# Fitting a nanobody to a bacterial acetyltransferase

How does a binder cover greasy side chains when charged ones lie right beside them? Burying hydrocarbon is rewarding, but stripping water from an unpartnered charge is costly. That was the problem posed by this site on probable N-acetyltransferase 14 from Bacteroidota. Every structure and outcome here was computed, and none was tested by experiment.

The target sequence, possibly a single domain: MKHKPVIRKVRSEAERKICAKLMAGSDPWITLGITNEMILRTLKDPLHETFIVLIDDQIVGTFVLQEKGAFTGYLKSIAVKKEWQGHNLGELMMAFIEERFFSSGTNVFLCVSSFNKKAQKFYKKLGYQEVGVLTDYVAKGYDEILMRKTKGPVLKK

The starting nanobody, 122 residues long: QVQLQESGGGLVQAGGSLRLSCAASGTISSIYTMGWYRQAPGKERELVASIIRSGITYYADSVKGRFTISRDNAKNTVYLQMNSLKPEDTAVYYCAVWASRRDDPGAAYLYWGQGTQVTVSS

Predicted complex (target, then binder):
Amino acid sequence: MKHKPVIRKVRSEAERKICAKLMAGSDPWITLGITNEMILRTLKDPLHETFIVLIDDQIVGTFVLQEKGAFTGYLKSIAVKKEWQGHNLGELMMAFIEERFFSSGTNVFLCVSSFNKKAQKFYKKLGYQEVGVLTDYVAKGYDEILMRKTKGPVLKK
Amino acid sequence: QVQLQESGGGLVQAGGSLRLSCAASGTISSIYTMGWYRQAPGKERELVASIIRSGITYYADSVKGRFTISRDNAKNTVYLQMNSLKPEDTAVYYCAVWASRRDDPGAAYLYWGQGTQVTVSS
Repeated sequence: MKHKPVIRKVRSEAERKICAKLMAGSDPWITLGITNEMILRTLKDPLHETFIVLIDDQIVGTFVLQEKGAFTGYLKSIAVKKEWQGHNLGELMMAFIEERFFSSGTNVFLCVSSFNKKAQKFYKKLGYQEVGVLTDYVAKGYDEILMRKTKGPVLKK
Repeated sequence: QVQLQESGGGLVQAGGSLRLSCAASGTISSIYTMGWYRQAPGKERELVASIIRSGITYYADSVKGRFTISRDNAKNTVYLQMNSLKPEDTAVYYCAVWASRRDDPGAAYLYWGQGTQVTVSS
């Protein structure tokens, strides 16, 4: 029988620290030189909502949403523990994210590092399309690919 | 507690059709994504199709163009129309539902049905 994950918002600083450590120990944060302290600062921003994925009461994944901003419906960060990769958790997390964002808007936006070809392929499979490239966006020598999934225009008639 | 009632499985000749249904009931606050997984003997369970509350769908490559997922939000029911069935589609099909509970509305839980056998003979 497949595992029974639970998704919820973080409820404590201890959980935020676990999320920051998970991201800091993963690409793209390692390659881009983004430290645990930098990540933890961003998780404390009130515009960011941090979620955890639990299996048997253990945090196995995390993602960060920004509902409001320059892009309405932005997935800022997503990570899965190495030993849990390849268990379809990414698909399950994206289903929750899309349910949430499409309930109140028409788009889901995200950036993926240009060197992360596996993640780009994953998002394309889920129906995300490239919108543009942000050259040298996070760090010199590294580009971010802006991708979007949409259910239509923001304005209804 | 949440209960999932599946129906519509069975034995069918290759090229035939089946329609699976799954109704969710119980102490649910909200139902989010609903979907169908399948598991053939000796293989891992795989996602076949899913549908979010607003009607946006996902299909595995192996079933695109042959299977159609739909949902009736008033009845908390998800359907899988399976056309042009192949022997490779033989599996136990499981309904899966993301839902919140009344006692923990801030968390989404994944619920599974008991499974229904689909057998496609050559």

Numbering runs sequentially along each chain, without an antibody scheme. Initially, the binder's CDR1 and CDR2 loops met the target helix carrying A95 and E99, while CDR3 followed the stretch from P5 to I7. Each variant changed the binder and was compared with the reference, the best design up to then.

## 1. T33S+L110G

The T33S+L110G variant was predicted to reduce affinity. In CDR1, T33 had rested against target A95, whereas serine only grazed target L92. In CDR3, G110 made a backbone hydrogen bond with target P5 but had no side chain to cover its ring, as leucine had. Lost nonpolar contact was a plausible cause, though the two changes could not be separated. The starting design remained the reference.

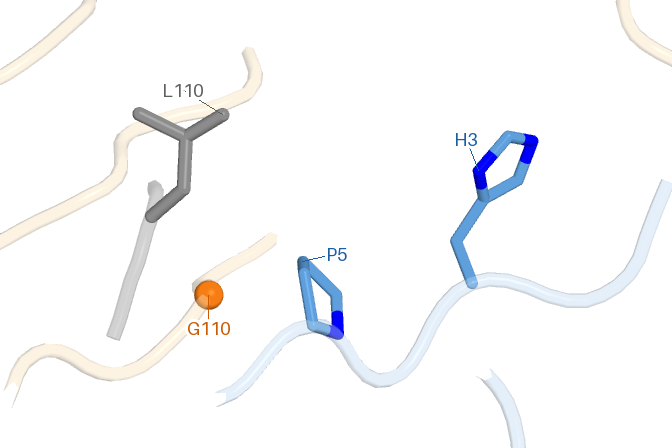
L110G near target H3 and P5, with the old side chain gray, the new one orange and target residues blue. Dashes in these pictures mark polar contacts in a single prediction; only those that persist from model to model count as bonds in the text.

## 2. Y58H+L110Q

Checked in silico, Y58H+L110Q looked like a major downgrade. The binder's Y58, in CDR2, had leaned on target L126, and its L110 on target P5. The variant could not be placed reliably, so there were no new contacts to read. Both replacements were polar, which may have suited those hydrocarbon partners poorly. Neither was kept.

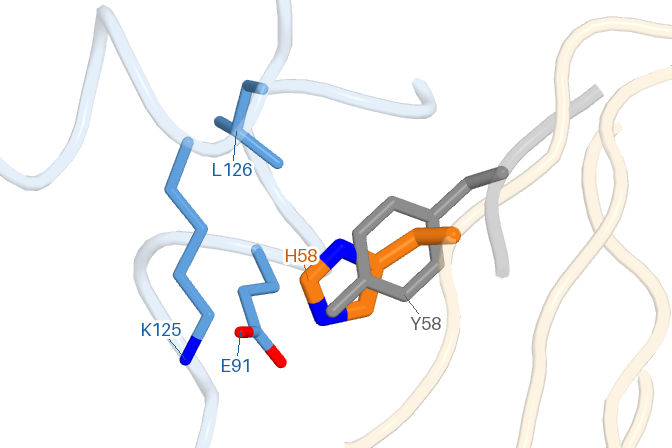
Y58H with target E91, K125 and L126.

## 3. T33H+R53H+G106L

The binder with T33H+R53H+G106L fell far short of the reference in predicted binding. Its position on the target became uncertain. Binder R53 had formed a salt bridge with target E99, which a shorter, mostly neutral histidine would struggle to reproduce. The other changes added bulk beside target A95 and, in CDR3, near target I7 and R8. Any of them could have been responsible, and all were dropped.

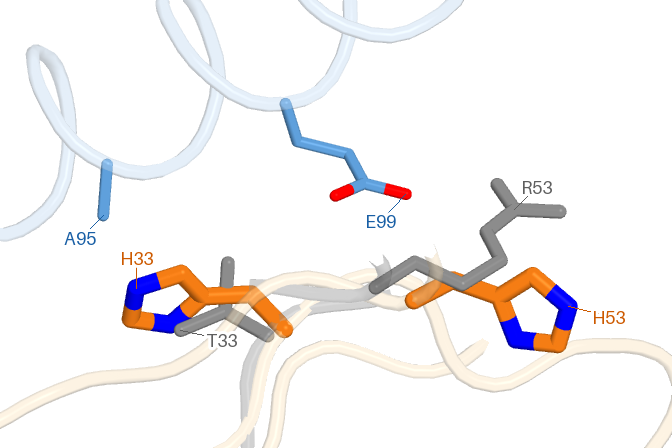
T33H and R53H with target A95 and E99.

## 4. Y32L+Y58F

The binder bearing Y32L+Y58F outperformed the reference in the calculations. In CDR1, leucine kept the tyrosine's contact with target E99. F58 exchanged target L126 for F102 and K149, and the binder's framework residue W112 reached target L92. Each change removed a hydroxyl, perhaps making these side chains cheaper to bury, but neither could take the credit alone. This became the reference.

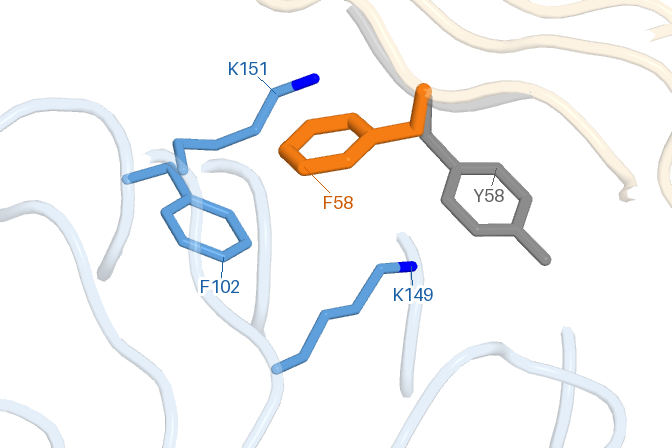
Y58F with target F102, K149 and K151, the old binder laid onto the new pose.

## 5. D104E+A108V

The calculations indicated that D104E+A108V strongly disfavored complex formation. No dependable binding geometry emerged. In CDR3, D104 had paired with target R11, while A108 had hydrogen-bonded to the backbone of target I7 and touched F96. The charge was preserved, but both side chains grew, possibly more than this loop could accommodate. The reference stood.

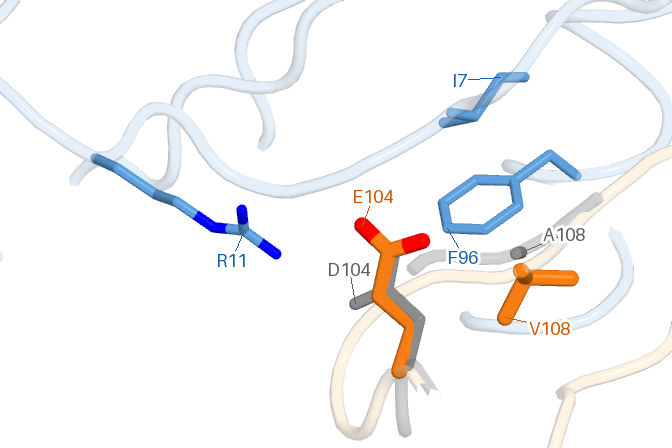
A108V and D104E with target I7, R11 and F96.

## 6. A108V

A108V alone, compared with the reference, was predicted to reduce affinity. Valine retained both the backbone bond to target I7 and the contact with F96. Elsewhere, however, binder Y37 and W98 lost interactions with target L92. I would infer that the branched side chain fitted at its neighbors' expense. Alanine stayed.

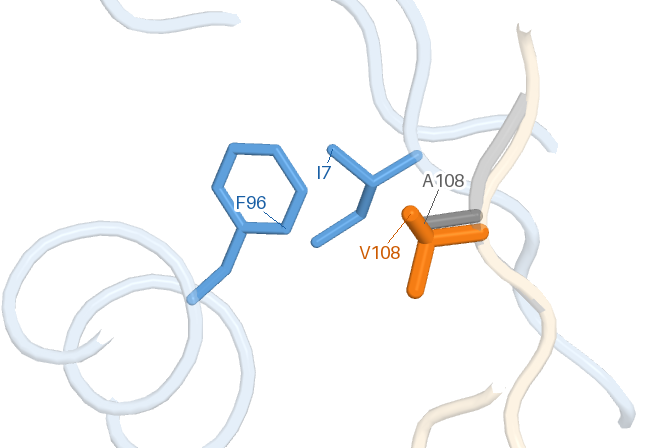
A108V beside target I7 and F96.

## 7. L110F

L110F was an affinity-enhancing change in the prediction. In the reference, leucine had touched target P5 and L92 and bonded to the P5 backbone. Phenylalanine did all that and also reached target K4, plausibly because its broad ring could cover more hydrocarbon.

The binder shifted as well. Its S30 took over from T33 in hydrogen-bonding to target E99, and its L32 met target F96, so the benefit may not have been purely local. L110F joined Y32L+Y58F in the reference.

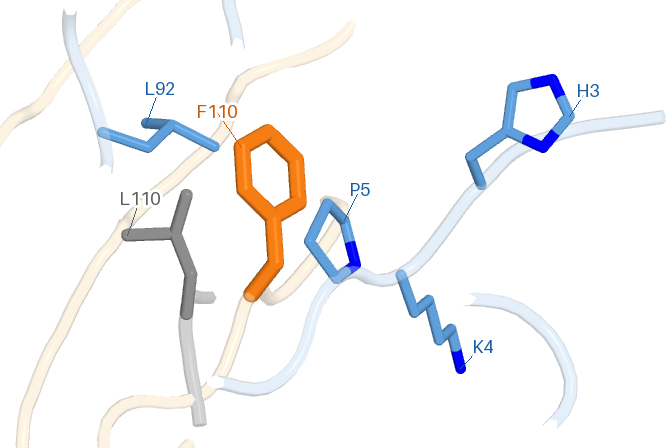
L110F with target H3, K4, P5 and L92.

## 8. R53K+S54T+F110L

Tested computationally, R53K+S54T+F110L looked like a wash. Lysine preserved the salt bridge to target E99, suggesting that either positive side chain could serve, and threonine, like serine, only skimmed target K149. L110 held target P5 but gave up K4 and L92. Binder L32 and T33 picked up that L92 contact, perhaps compensating. The reference was retained.

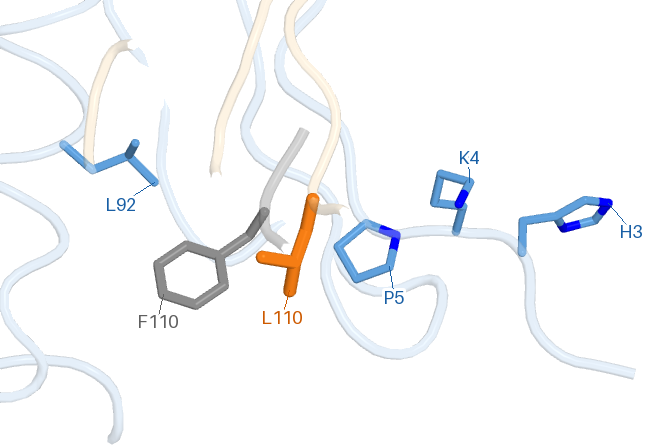
F110L with target H3, K4, P5 and L92.

## 9. A108V

The binder with A108V, now alongside F110, was predicted to underperform the reference. Once more the contacts with target I7 and F96 survived, but the binder moved. It gained some interactions, including binder Y37 with target L92, while its S30, L32 and I56 lost those with target E99, F96 and L126, respectively. Again the cost seemed to fall elsewhere, and valine was discarded.

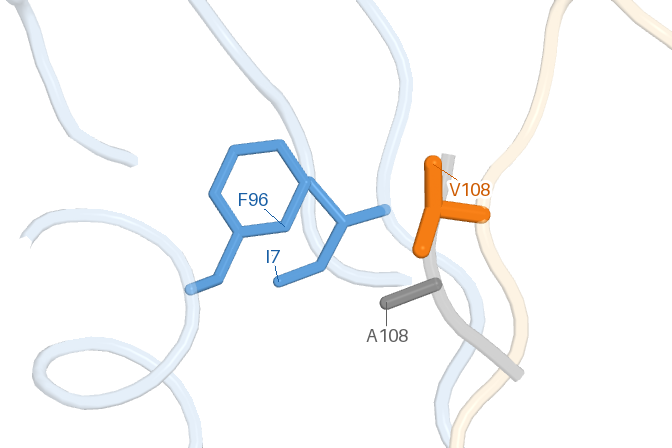
A108V with target I7 and F96.

## 10. G106L+A107Y+A108E

The binder bearing G106L+A107Y+A108E performed far below the reference in the modelling. It had no trustworthy placement. These small CDR3 residues had lain close to the target, G106 near F51 and F96, A107 against R8, and A108 against F96. Enlarging them all probably crowded the loop, and glutamate brought a charge to an aromatic surface. None was carried forward.

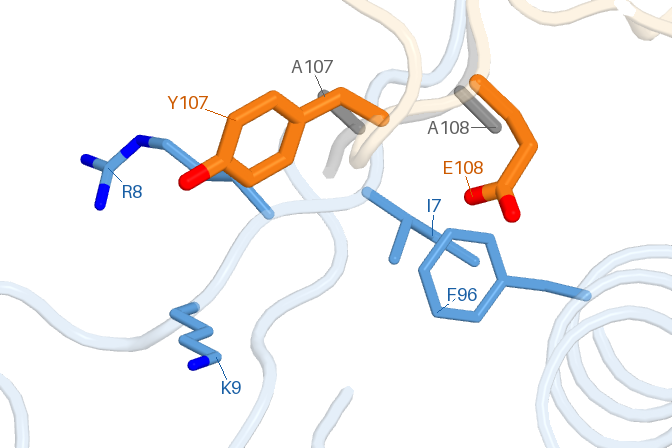
A107Y and A108E with target I7, R8, K9 and F96, the variant laid onto the earlier design's pose.

## 11. T33S+I56R+F110L

The calculations indicated that T33S+I56R+F110L favored complex formation. In CDR2, I56 had touched target L126, whereas arginine formed a salt bridge with target E91. The binder settled differently, its F58 meeting target N88 and its L32 moving from target E99 to L92. Light contact at binder position 33 passed from target A95 to L92, and L110 kept only target P5.

The new charge pair was an attractive explanation, although nothing isolated it. All three changes entered the reference, returning position 110 to leucine.

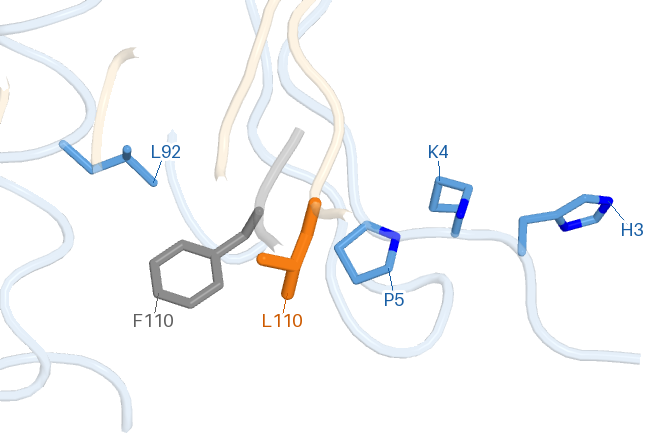
F110L beside target H3, K4, P5 and L92.

## 12. S33V+R56I+A108V

S33V+R56I+A108V, compared with the reference, was predicted to reduce affinity sharply. V33 touched target A95 and V108 kept alanine's contacts, but I56 traded the salt bridge with target E91 for contact with F102 and K151. As the binder shifted, its R45 approached target K2, putting like charges together. Poorer electrostatics may have compounded the cost already seen for A108V. The reference was unchanged.

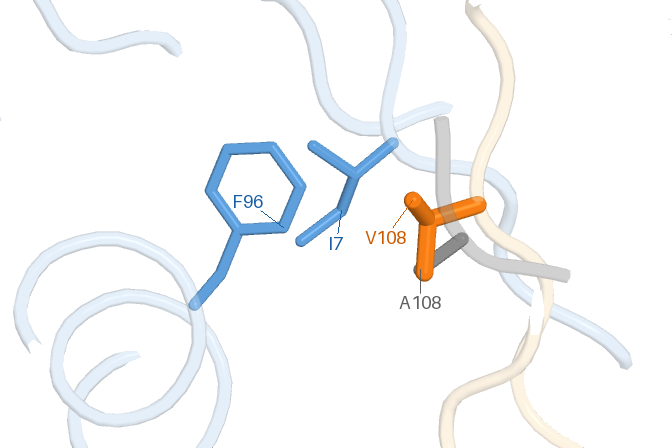
A108V next to target I7 and F96.

## 13. G106F+L110Y

The G106F+L110Y variant was a strongly affinity-reducing one in the prediction. Its arrangement on the target was unresolved. Binder G106 had sat near target F51, F96 and R100, possibly with no room for a ring. Tyrosine added a hydroxyl to the ring favored earlier beside target P5, but its own effect could not be read. Both were set aside.

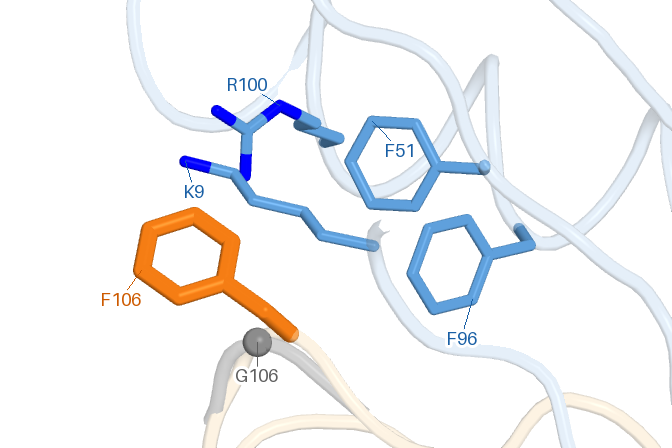
G106F with target K9, F51, F96 and R100.

## 14. L110E

Checked in silico, L110E looked like a severe downgrade. This single change left no credible complex. Leucine had covered target P5, and a carboxylate there would presumably shed water with little in return, despite the nearby target K4. Leucine was kept.

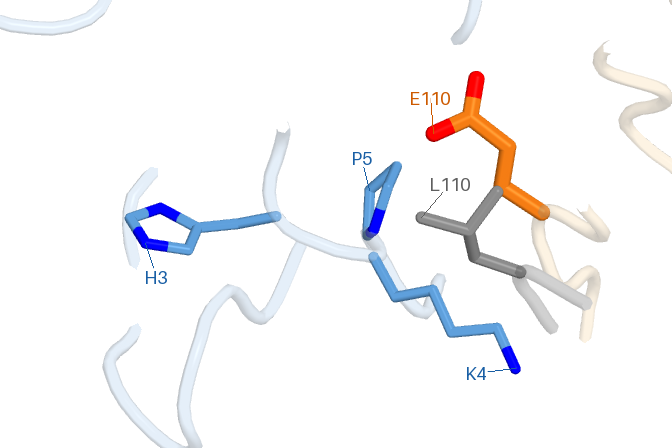
L110E with target H3, K4 and P5.

## 15. S29R+A108V

The binder with S29R+A108V trailed the reference in predicted affinity. Neither serine nor arginine at CDR1 position 29 touched the target consistently. Valine again held target I7 and F96, while binder R56 lost its salt bridge to target E91. That echoed the indirect disruption seen with A108V alone, and the pair was dropped.

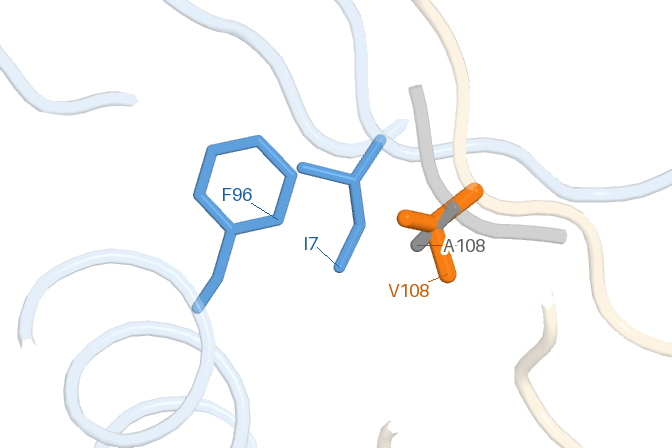
A108V alongside target I7 and F96.

## 16. S33D+Y109I

The binder bearing S33D+Y109I fared far worse than the reference in the calculations. The model could not settle on a complex. Aspartate put a charge where serine had brushed target L92, and isoleucine removed the CDR3 ring that had lain against target K4 and V6. Either might have been costly, and neither was adopted.

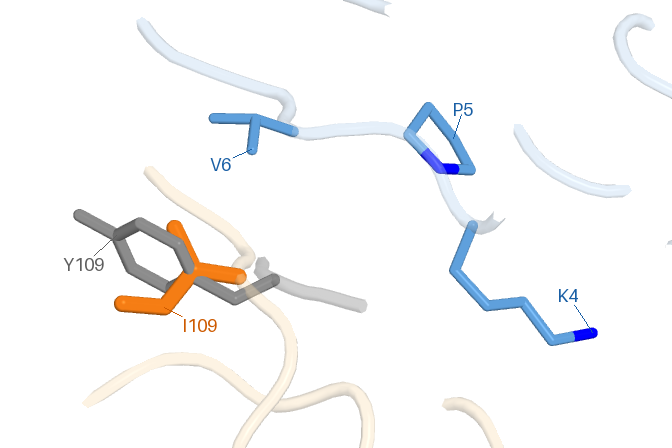
Y109I with target K4, P5 and V6.

## What the target asked for

The best design was variant 11, which differed from the start by Y32L+T33S+I56R+Y58F. It was predicted to bind far better, with a confidently modelled interface.

Its sequence: QVQLQESGGGLVQAGGSLRLSCAASGTISSILSMGWYRQAPGKERELVASIIRSGRTFYADSVKGRFTISRDNAKNTVYLQMNSLKPEDTAVYYCAVWASRRDDPGAAYLYWGQGTQVTVSS

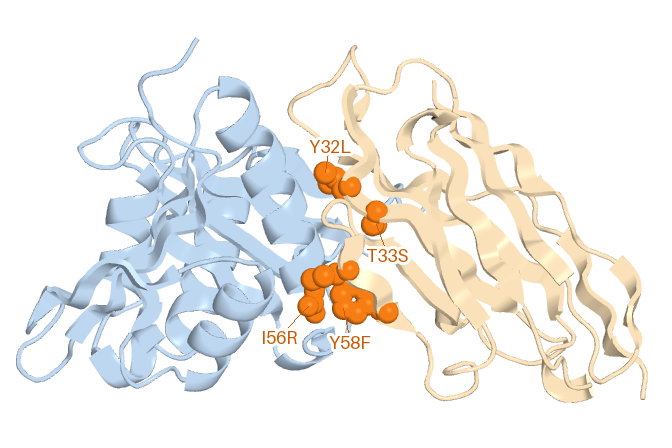
The final complex, with the target pale blue, the binder pale orange and side chains that differ from the start as orange spheres.

The predictions favored nonpolar contact flanked by paired charges. Binder L32 covered target L92, A95 and F96, while binder W98 spanned target P5, V6, I7 and L92. Positive side chains answered the helix's glutamates, binder R53 pairing with target E99 and binder R56 with target E91; lysine also appeared workable at 53. Binder F58 lay against target N88 and E91.

In CDR3, the favored designs bonded backbone to backbone, binder A108 to target I7 and binder L110 to target P5, with binder Y109 and Y111 against target K4. Position 108 preferred alanine to valine, and position 110 suited a hydrophobic leucine or phenylalanine.

The clearest things to avoid, by these predictions, were valine at 108 and glutamate at 110, each tested alone. Bulk at 106 or 107, histidine or aspartate at 33, and loss of the ring at 109 also accompanied poor outcomes, but only in combination with other changes.